# Designing a minibinder for a bacterial elongation factor-like protein

How do you grip a surface that is partly greasy and partly positively charged? Our site, on a bacterial translation elongation factor-like protein, sets aromatic rings beside lysines and an arginine. A binder has to cover the rings without burying a charge that has no partner.

The target: MEIFLGKIKNFYAHIPAIIVELEENLKIGDKIVVKKKNGEERFKQVVESMEIERKKIQEAKAGSEVAILVIGKAKKDDLVYKIIE

The starting minibinder, 92 residues long: MKNKKFKLTDRIVDEEGFITLTFEAEGETIEYLFQSDNDVSEEEKEFNFEILKEAIKKGALTIEELEEIYEEAGGGSEYFEKLYERVKKELQ

Modelled complex:
């Protein structure tokens, strides 16, 4: 089951990281999938690092703008989902 | 220490405007990824400029090679055009 987390506001290729304003809670250890706007999957990963305002965090609540360290390429307006098994 | 003479050995421009440059020296490989489209943040734009400028100053990349990359991206975007022109201007 996939729960929508939000759209990517920015991708910082040199880190790499995505910036997302969360619509749902997210924590270290959760699994996410990043998809293109057309729904095509880019990659799946476990969330291993998140930051709010450059401070590392273990959990983020809905409404937070978070930076998530990612393993793949992404673009602004890509879609991010939390995977619940 | 940056005594090694890296040179561009491969470049990939994909259909989405991601550009991967591969630099090699004495068995070491460095890959540099950037976006050529207009949705690049201002922080990423500045980072890309500094990397490309330094690569050309050190001889790892030539202006002619950068022009070829720009053309392979189909003229890229307004951002990539400005990036390319900015690099050329700084090296005059």
């Amino acid at each position: 089951m996939e729960i929508f987390l939000g759209k990517i506001k920015n991708f910082y290729a040199h880190i790499p990281a995505i910036i997302v304003e969360l619509e749902e809670n997210l924590k270290i250890g959760d699994k996410i999938v990043v998809k293109k706007k057309n729904g095509e999957e880019r990659f799946k990963q476990v969330v291993e690092s998140m930051e709010i305002e450059r401070k590392k965090i273990q959990e983020a609540k809905a409404g937070s703008e978070v930076a998530i360290l990612v393993i793949g390429k992404a673009k602004k307006d890509d879609l991010v989902y939390k995977i619940i098994e | 220490m940056k005594n090694k003479k890296f040179k561009l050995t491969d470049r990939i421009v994909d259909e989405e405007g991601f550009i991967t440059l591969t630099f090699e020296a004495e068995g070491e490989t460095i890959e540099y990824l950037f976006q050529s489209d207009n949705d690049v943040s201002e922080e990423e734009k500045e980072f890309n400029f500094e990397i490309l400028k330094e690569a050309i100053k050190k001889g790892a990349l030539t202006i002619e090679e950068l022009e070829e990359i720009y053309e392979e991206a189909g003229g890229g975007s307004e951002y990539f055009e400005k990036l390319y022109e900015r690099v050329k201007k700084e090296l005059q």

At the start, the binder's D14, E16 and D37 form salt bridges with the target's basic residues. Binder F18 and L33 supply hydrophobic packing, while S41, E44 and F47 meet the target's Y12–H14 stretch.

Each round makes replacements in the baseline, the best design so far. All structures here are computed rather than measured, so read every effect on binding as a prediction.

## Round 1: E16M/F18D/E43Q

Q: Is the predicted interaction likely to be reinforced by E16M/F18D/E43Q?

A: No, likely badly undermined, with no reliable binding pose. Binder E16, in a loop, bridges to target K36 and R42, while F18, on the second strand, packs against target F11, K73, A74 and K75. Losing both charge and ring probably outweighs changing E43, which only grazes the target.

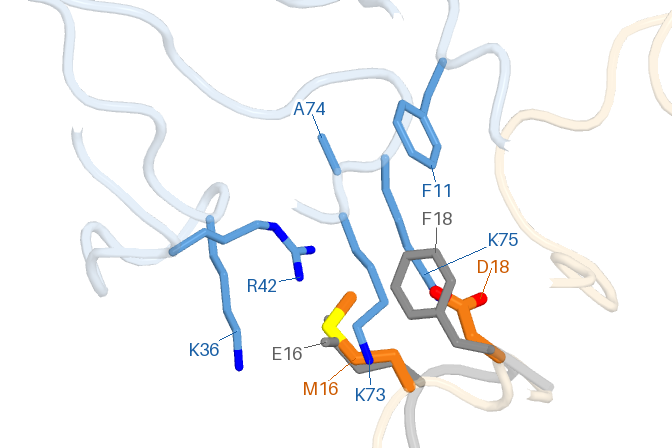
E16M/F18D overlaid on the baseline pose near target F11, K36, R42 and K73–K75, with old side chains gray, new ones orange and target residues blue. Dashes in these pictures mark polar contacts in a single prediction; some don't hold up in repeat predictions, and the text doesn't count them.

## Round 2: G17I/E44Q

Q: Should the G17I/E44Q variant bind worse than the baseline?

A: Yes, far worse in prediction, and its placement is uncertain. Binder E44, on the first helix, hydrogen-bonds to the target's A13 and H14 backbone and to H14 itself. Neutral glutamine may accept those bonds less well, though replacing flexible G17 could also strain the second strand.

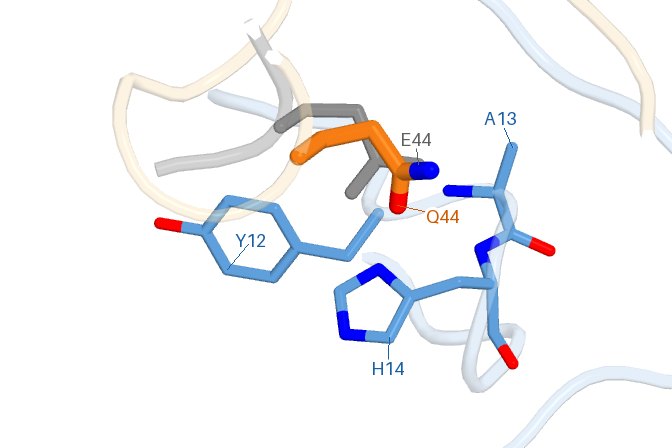
E44Q overlaid on the baseline pose beside target Y12, A13 and H14.

## Round 3: D14N/E44Y/F47W

Q: With D14N/E44Y/F47W, would the modelled binder hold on more firmly?

A: No, much less firmly, and no convincing complex emerges. Asparagine cannot keep D14's salt bridge to target K73, and two larger rings may crowd target H14, where E44 and F47 both pack.

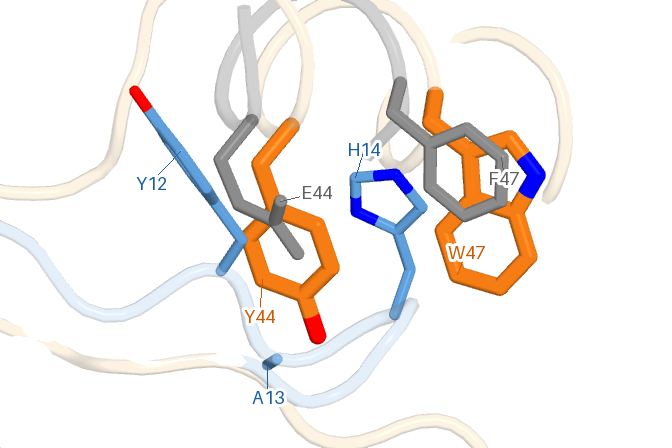
E44Y/F47W overlaid on the baseline pose at target Y12–H14.

## Round 4: E16Q/E44I

Q: Is E16Q/E44I likely to strengthen the modelled interaction?

A: No, it likely weakens it sharply, leaving the pose unresolved. Glutamine keeps E16's shape without its charge, and isoleucine's side chain cannot make E44's hydrogen bonds. Either loss could be responsible.

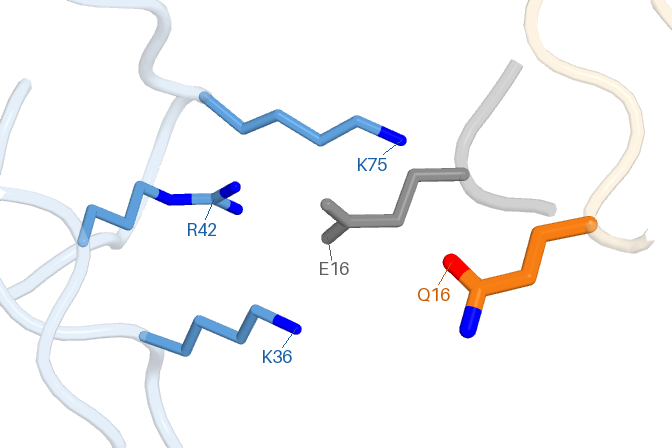
E16Q overlaid on the baseline pose near target K36, R42 and K75.

## Round 5: E16L/F47I

Q: Is the E16L/F47I variant expected to bind worse than the baseline?

A: Yes, much worse, with no dependable docking. Leucine offers target K36 and R42 no countercharge, and isoleucine removes the flat ring that rests on target H14.

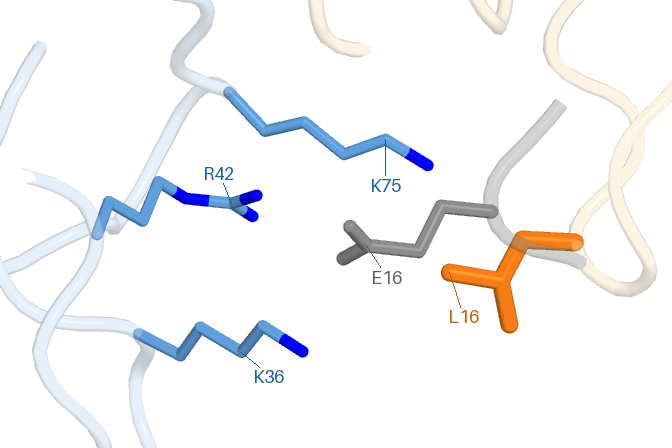
E16L overlaid on the baseline pose near target K36, R42 and K75.

## Round 6: L33I/E44F

Q: Would L33I/E44F give a firmer predicted hold?

A: No, a far looser one, without a trustworthy pose. Binder L33, on the third strand, packs against target A13 and K73, and isoleucine is a modest change. The likelier cause is phenylalanine, which leaves the target's backbone without E44's hydrogen bonds.

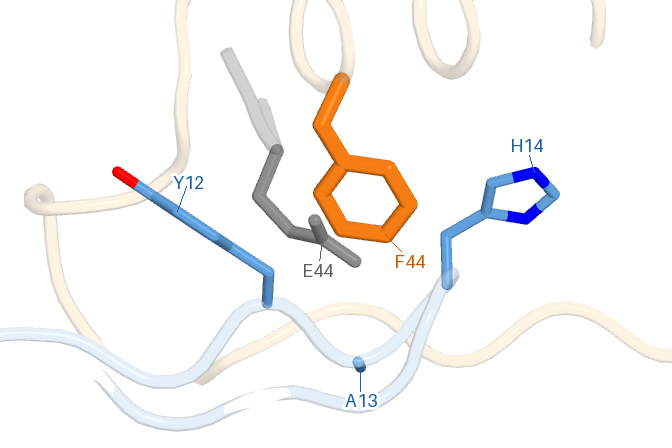
E44F beside target Y12, A13 and H14.

## Round 7: E16T/F18L/E44F

Q: Is predicted binding likely to be reinforced by E16T/F18L/E44F?

A: No, likely severely undermined, and the complex is ill-defined. E16's salt bridges, F18's ring and E44's hydrogen bonding all go at once, so their costs cannot be separated.

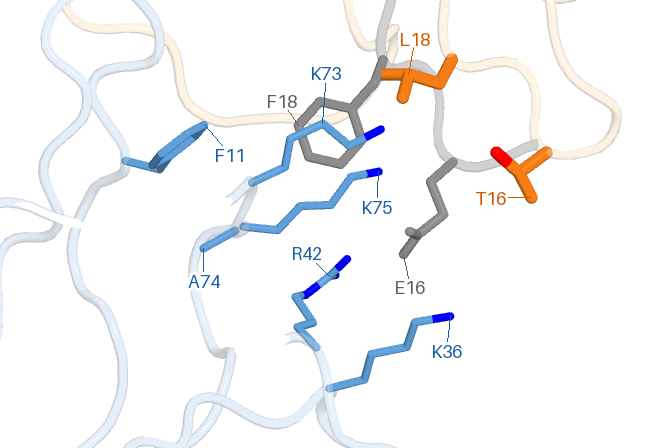
E16T/F18L overlaid on the baseline pose near target F11, K36, R42 and K73–K75.

## Round 8: E16A/F18L/F47N

Q: Should the E16A/F18L/F47N variant fall below the baseline?

A: Yes, far below in predicted binding, with no settled pose. Alanine removes E16's charge, while leucine and asparagine probably cover target F11 and H14 less well than the two phenylalanines do.

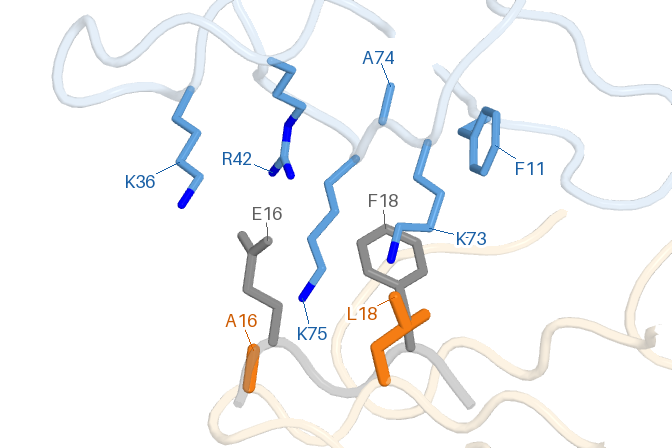
E16A/F18L overlaid on the baseline pose near target F11, K36, R42 and K73–K75.

## Round 9: F18I/Q35V/E44L

Q: Carrying F18I/Q35V/E44L, would the binder be expected to grip more firmly?

A: No, far less firmly, and its position is in doubt. Binder Q35 only brushes the target, so the loss of F18's ring and E44's carboxylate is the more plausible explanation. Nonpolar side chains are not interchangeable, and they cannot stand in for hydrogen bonds.

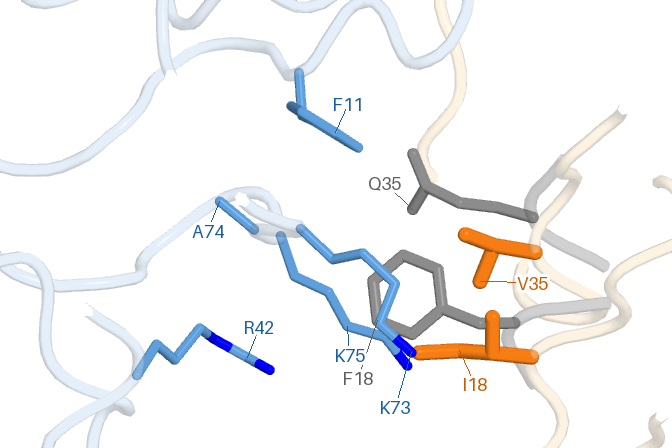
F18I/Q35V overlaid on the baseline pose near target F11, R42 and K73–K75.

## Round 10: D14A/E44R

Q: Is D14A/E44R likely to reinforce the computed interaction?

A: No, it likely does heavy damage, and no credible pose remains. Alanine abandons D14's bridge to target K73. Arginine donates hydrogen bonds where E44 accepts them, presumably a poor match for backbone NH groups.

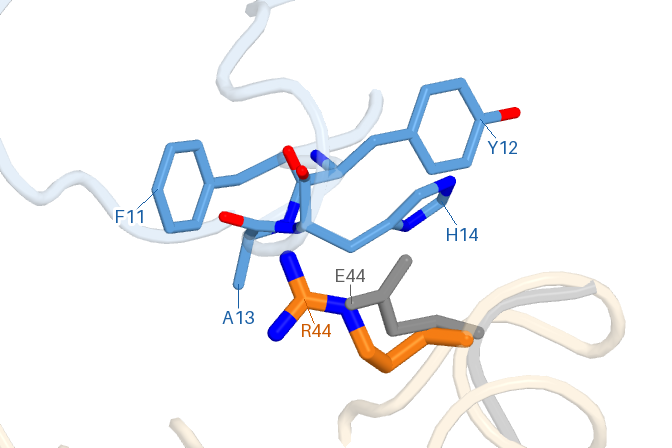
E44R overlaid on the baseline pose beside target F11–H14.

## Round 11: F18E/E44K

Q: Should we expect the F18E/E44K variant to bind worse than the baseline?

A: Yes, far worse, with no clear binding mode. An acid near the target's lysines sounds attractive, but F18 works by packing, which glutamate probably cannot match. Lysine also reverses E44's charge.

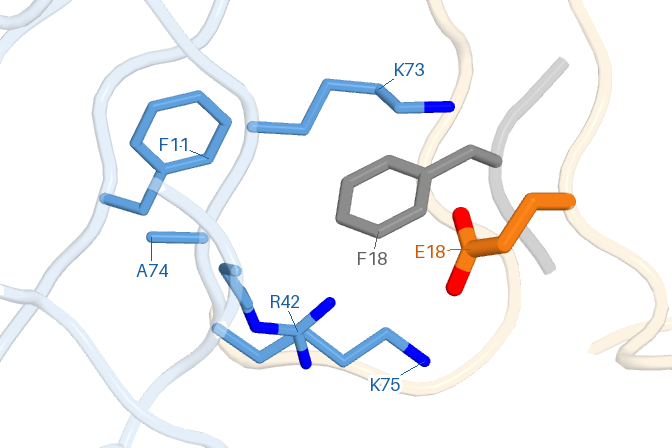
F18E overlaid on the baseline pose near target F11, R42 and K73–K75.

## Round 12: E16Q/Q35W

Q: With E16Q/Q35W, would the predicted grip tighten?

A: No, it loosens greatly, and the binder cannot be placed with confidence. Target K36 and R42 again lose their charged partner. Tryptophan may also be too large for Q35's spot near target F11, A74 and K75.

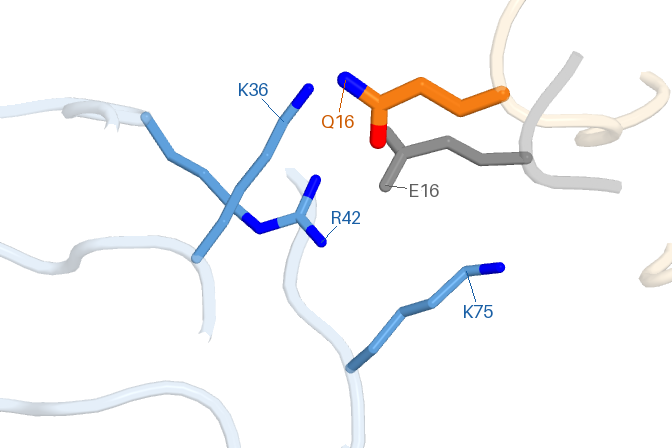
E16Q overlaid on the baseline pose near target K36, R42 and K75.

## Round 13: Q35A/F47P

Q: Is the modelled interaction likely to gain from Q35A/F47P?

A: No, it likely suffers badly, and the pose is unreliable. Q35 has little contact to lose. Proline, however, removes F47's packing on target H14 and may kink the helix that carries E44.

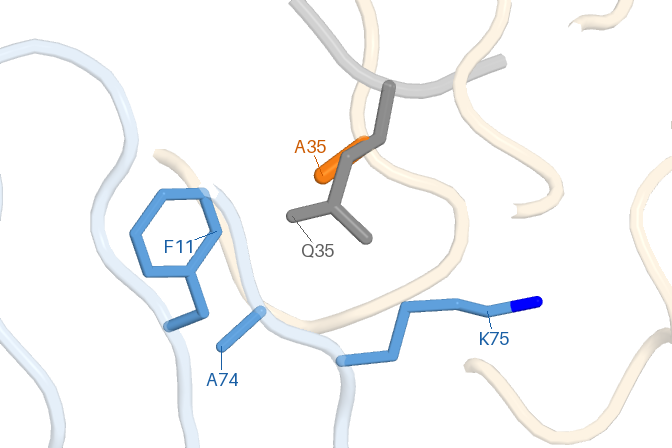
Q35A near target F11, A74 and K75.

## Round 14: F18Y/F47T

Q: Is the F18Y/F47T variant predicted to bind worse than the baseline?

A: Yes, much worse, with the docking uncertain. Tyrosine adds a hydroxyl that F18's packed surroundings may not accommodate, while threonine takes the ring away from target H14 and suits helices poorly.

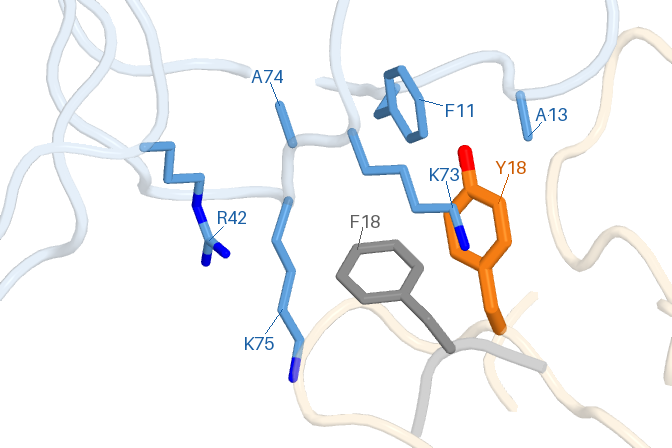
F18Y among target F11, A13, R42 and K73–K75.

## Round 15: G17N/S41P/F47Y

Q: Would G17N/S41P/F47Y make the modelled binder hold on more firmly?

A: Yes, more firmly, and all three enter the baseline. Binder S41, in the loop before the first helix, packs on target Y12; proline packs on both Y12 and N10 and may stiffen that loop. Y47 keeps a ring on target H14, and N17, like glycine, just skims target K75. The added contact points to proline, but no variant isolates it.

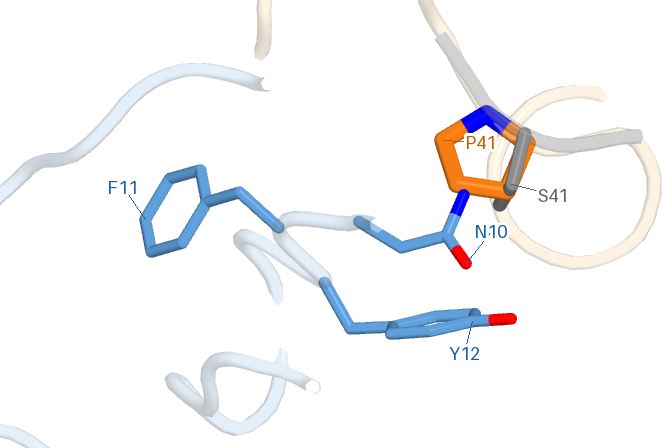
S41P beside target N10, F11 and Y12.

## Round 16: F34M/I51F

Q: Is the predicted interaction likely to be reinforced by F34M/I51F?

A: Yes, likely reinforced, and both are carried forward. Their own contacts do not explain it: binder position 34 still only grazes target A13, and position 51 makes no lasting contact either way. Binder Y32 now packs on target H14, perhaps because the pair repacks the strand against the helix.

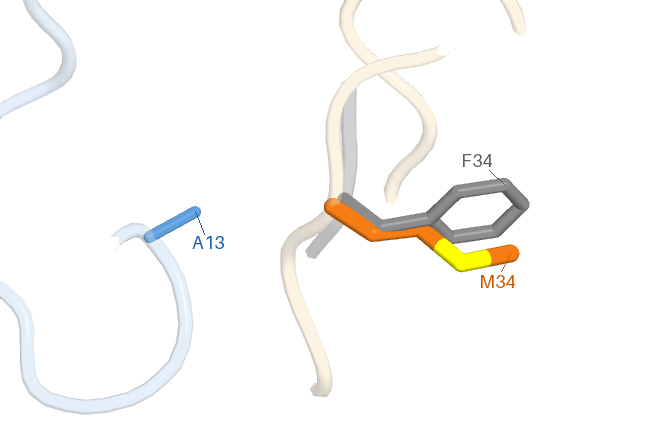
F34M near target A13.

## Round 17: E16A/E43M

Q: Should the E16A/E43M variant bind worse than the baseline?

A: Yes, far worse in prediction. A16 keeps the backbone hydrogen bond to target K75 but loses the bridges to K36 and R42. E43, which in this baseline bridges to target R54, gives way to a methionine packing on target Y12, and binder Y32 loses its contact with target H14. The new packing apparently cannot make up for those losses.

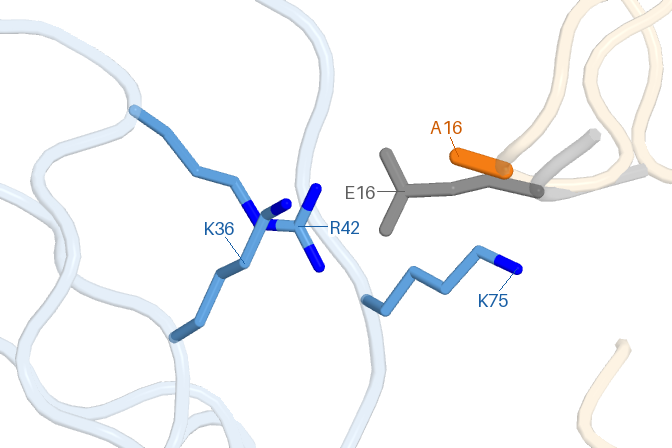
E16A near target K36, R42 and K75.

## Round 18: D39Y/E44R

Q: With D39Y/E44R, is the binder expected to hold on more firmly?

A: No, much less firmly, with no believable pose. Tyrosine removes the acid of binder loop residue D39, which lies against target K76. Arginine again displaces E44's hydrogen-bond acceptor, probably the larger cost.

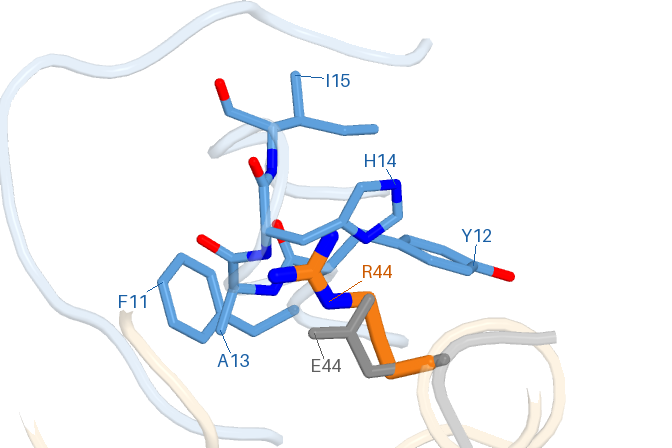
E44R overlaid on the baseline pose beside target F11–I15.

## Round 19: S36T/E43D

Q: Is S36T/E43D likely to strengthen predicted binding?

A: Yes, it likely does, and both are kept. The shorter D43 trades the bridge to target R54 for a hydrogen bond and packing with target Y12. Binder position 36 stays out of steady contact. Some packing disappears: binder F18 with target A74, D39 with K76, and E44 with A13. The Y12 bond may outweigh this, though threonine could help by shaping its loop.

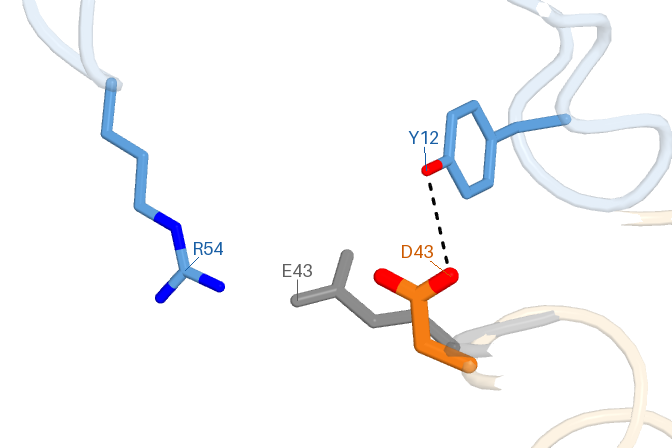
E43D with target Y12 and R54.

## What this target wants

The best design carries G17N/F34M/S36T/S41P/E43D/F47Y/I51F. Its modelled interface is confident, and its predicted binding is far better than the start's.

Its sequence: MKNKKFKLTDRIVDEENFITLTFEAEGETIEYLMQTDNDVPEDEKEYNFEFLKEAIKKGALTIEELEEIYEEAGGGSEYFEKLYERVKKELQ

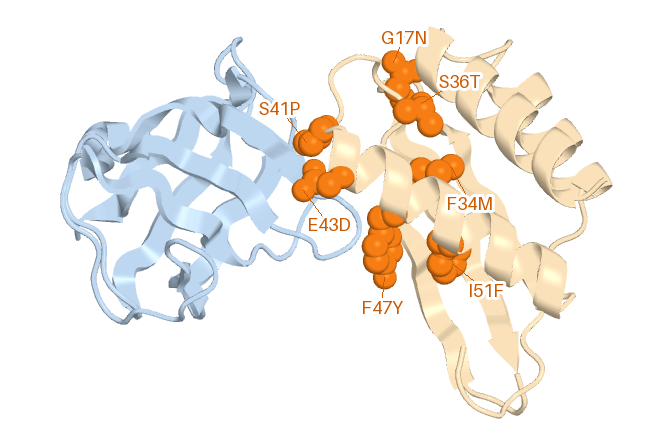
The final complex, with the target pale blue, the binder pale orange and side chains that differ from the start as orange spheres.

Replacements always come in groups, so lessons about single positions are inferences. The predictions favor keeping glutamate at binder position 16, facing target K36 and R42, and at 44, bonding to target A13 and H14. They also favor phenylalanine at 18, against target F11, K73 and K75. Every variant that changes one of these three fares far worse. Binder D14 and D37 complete the charge pairing with target K73 and K75, and L33 adds hydrophobic packing.

Around that core, the predictions favor rings against target H14, from binder Y32 and a phenylalanine or tyrosine at 47. Target Y12 appears best served by proline at 41 and a short hydrogen-bonding acid at 43.

They argue against neutralizing or reversing the key acids, putting hydrophobic bulk in place of their polar contacts, or using a nonaromatic residue at 47. The predicted gains come from adjusting the rim and the binder's own packing while leaving the central side chains in place.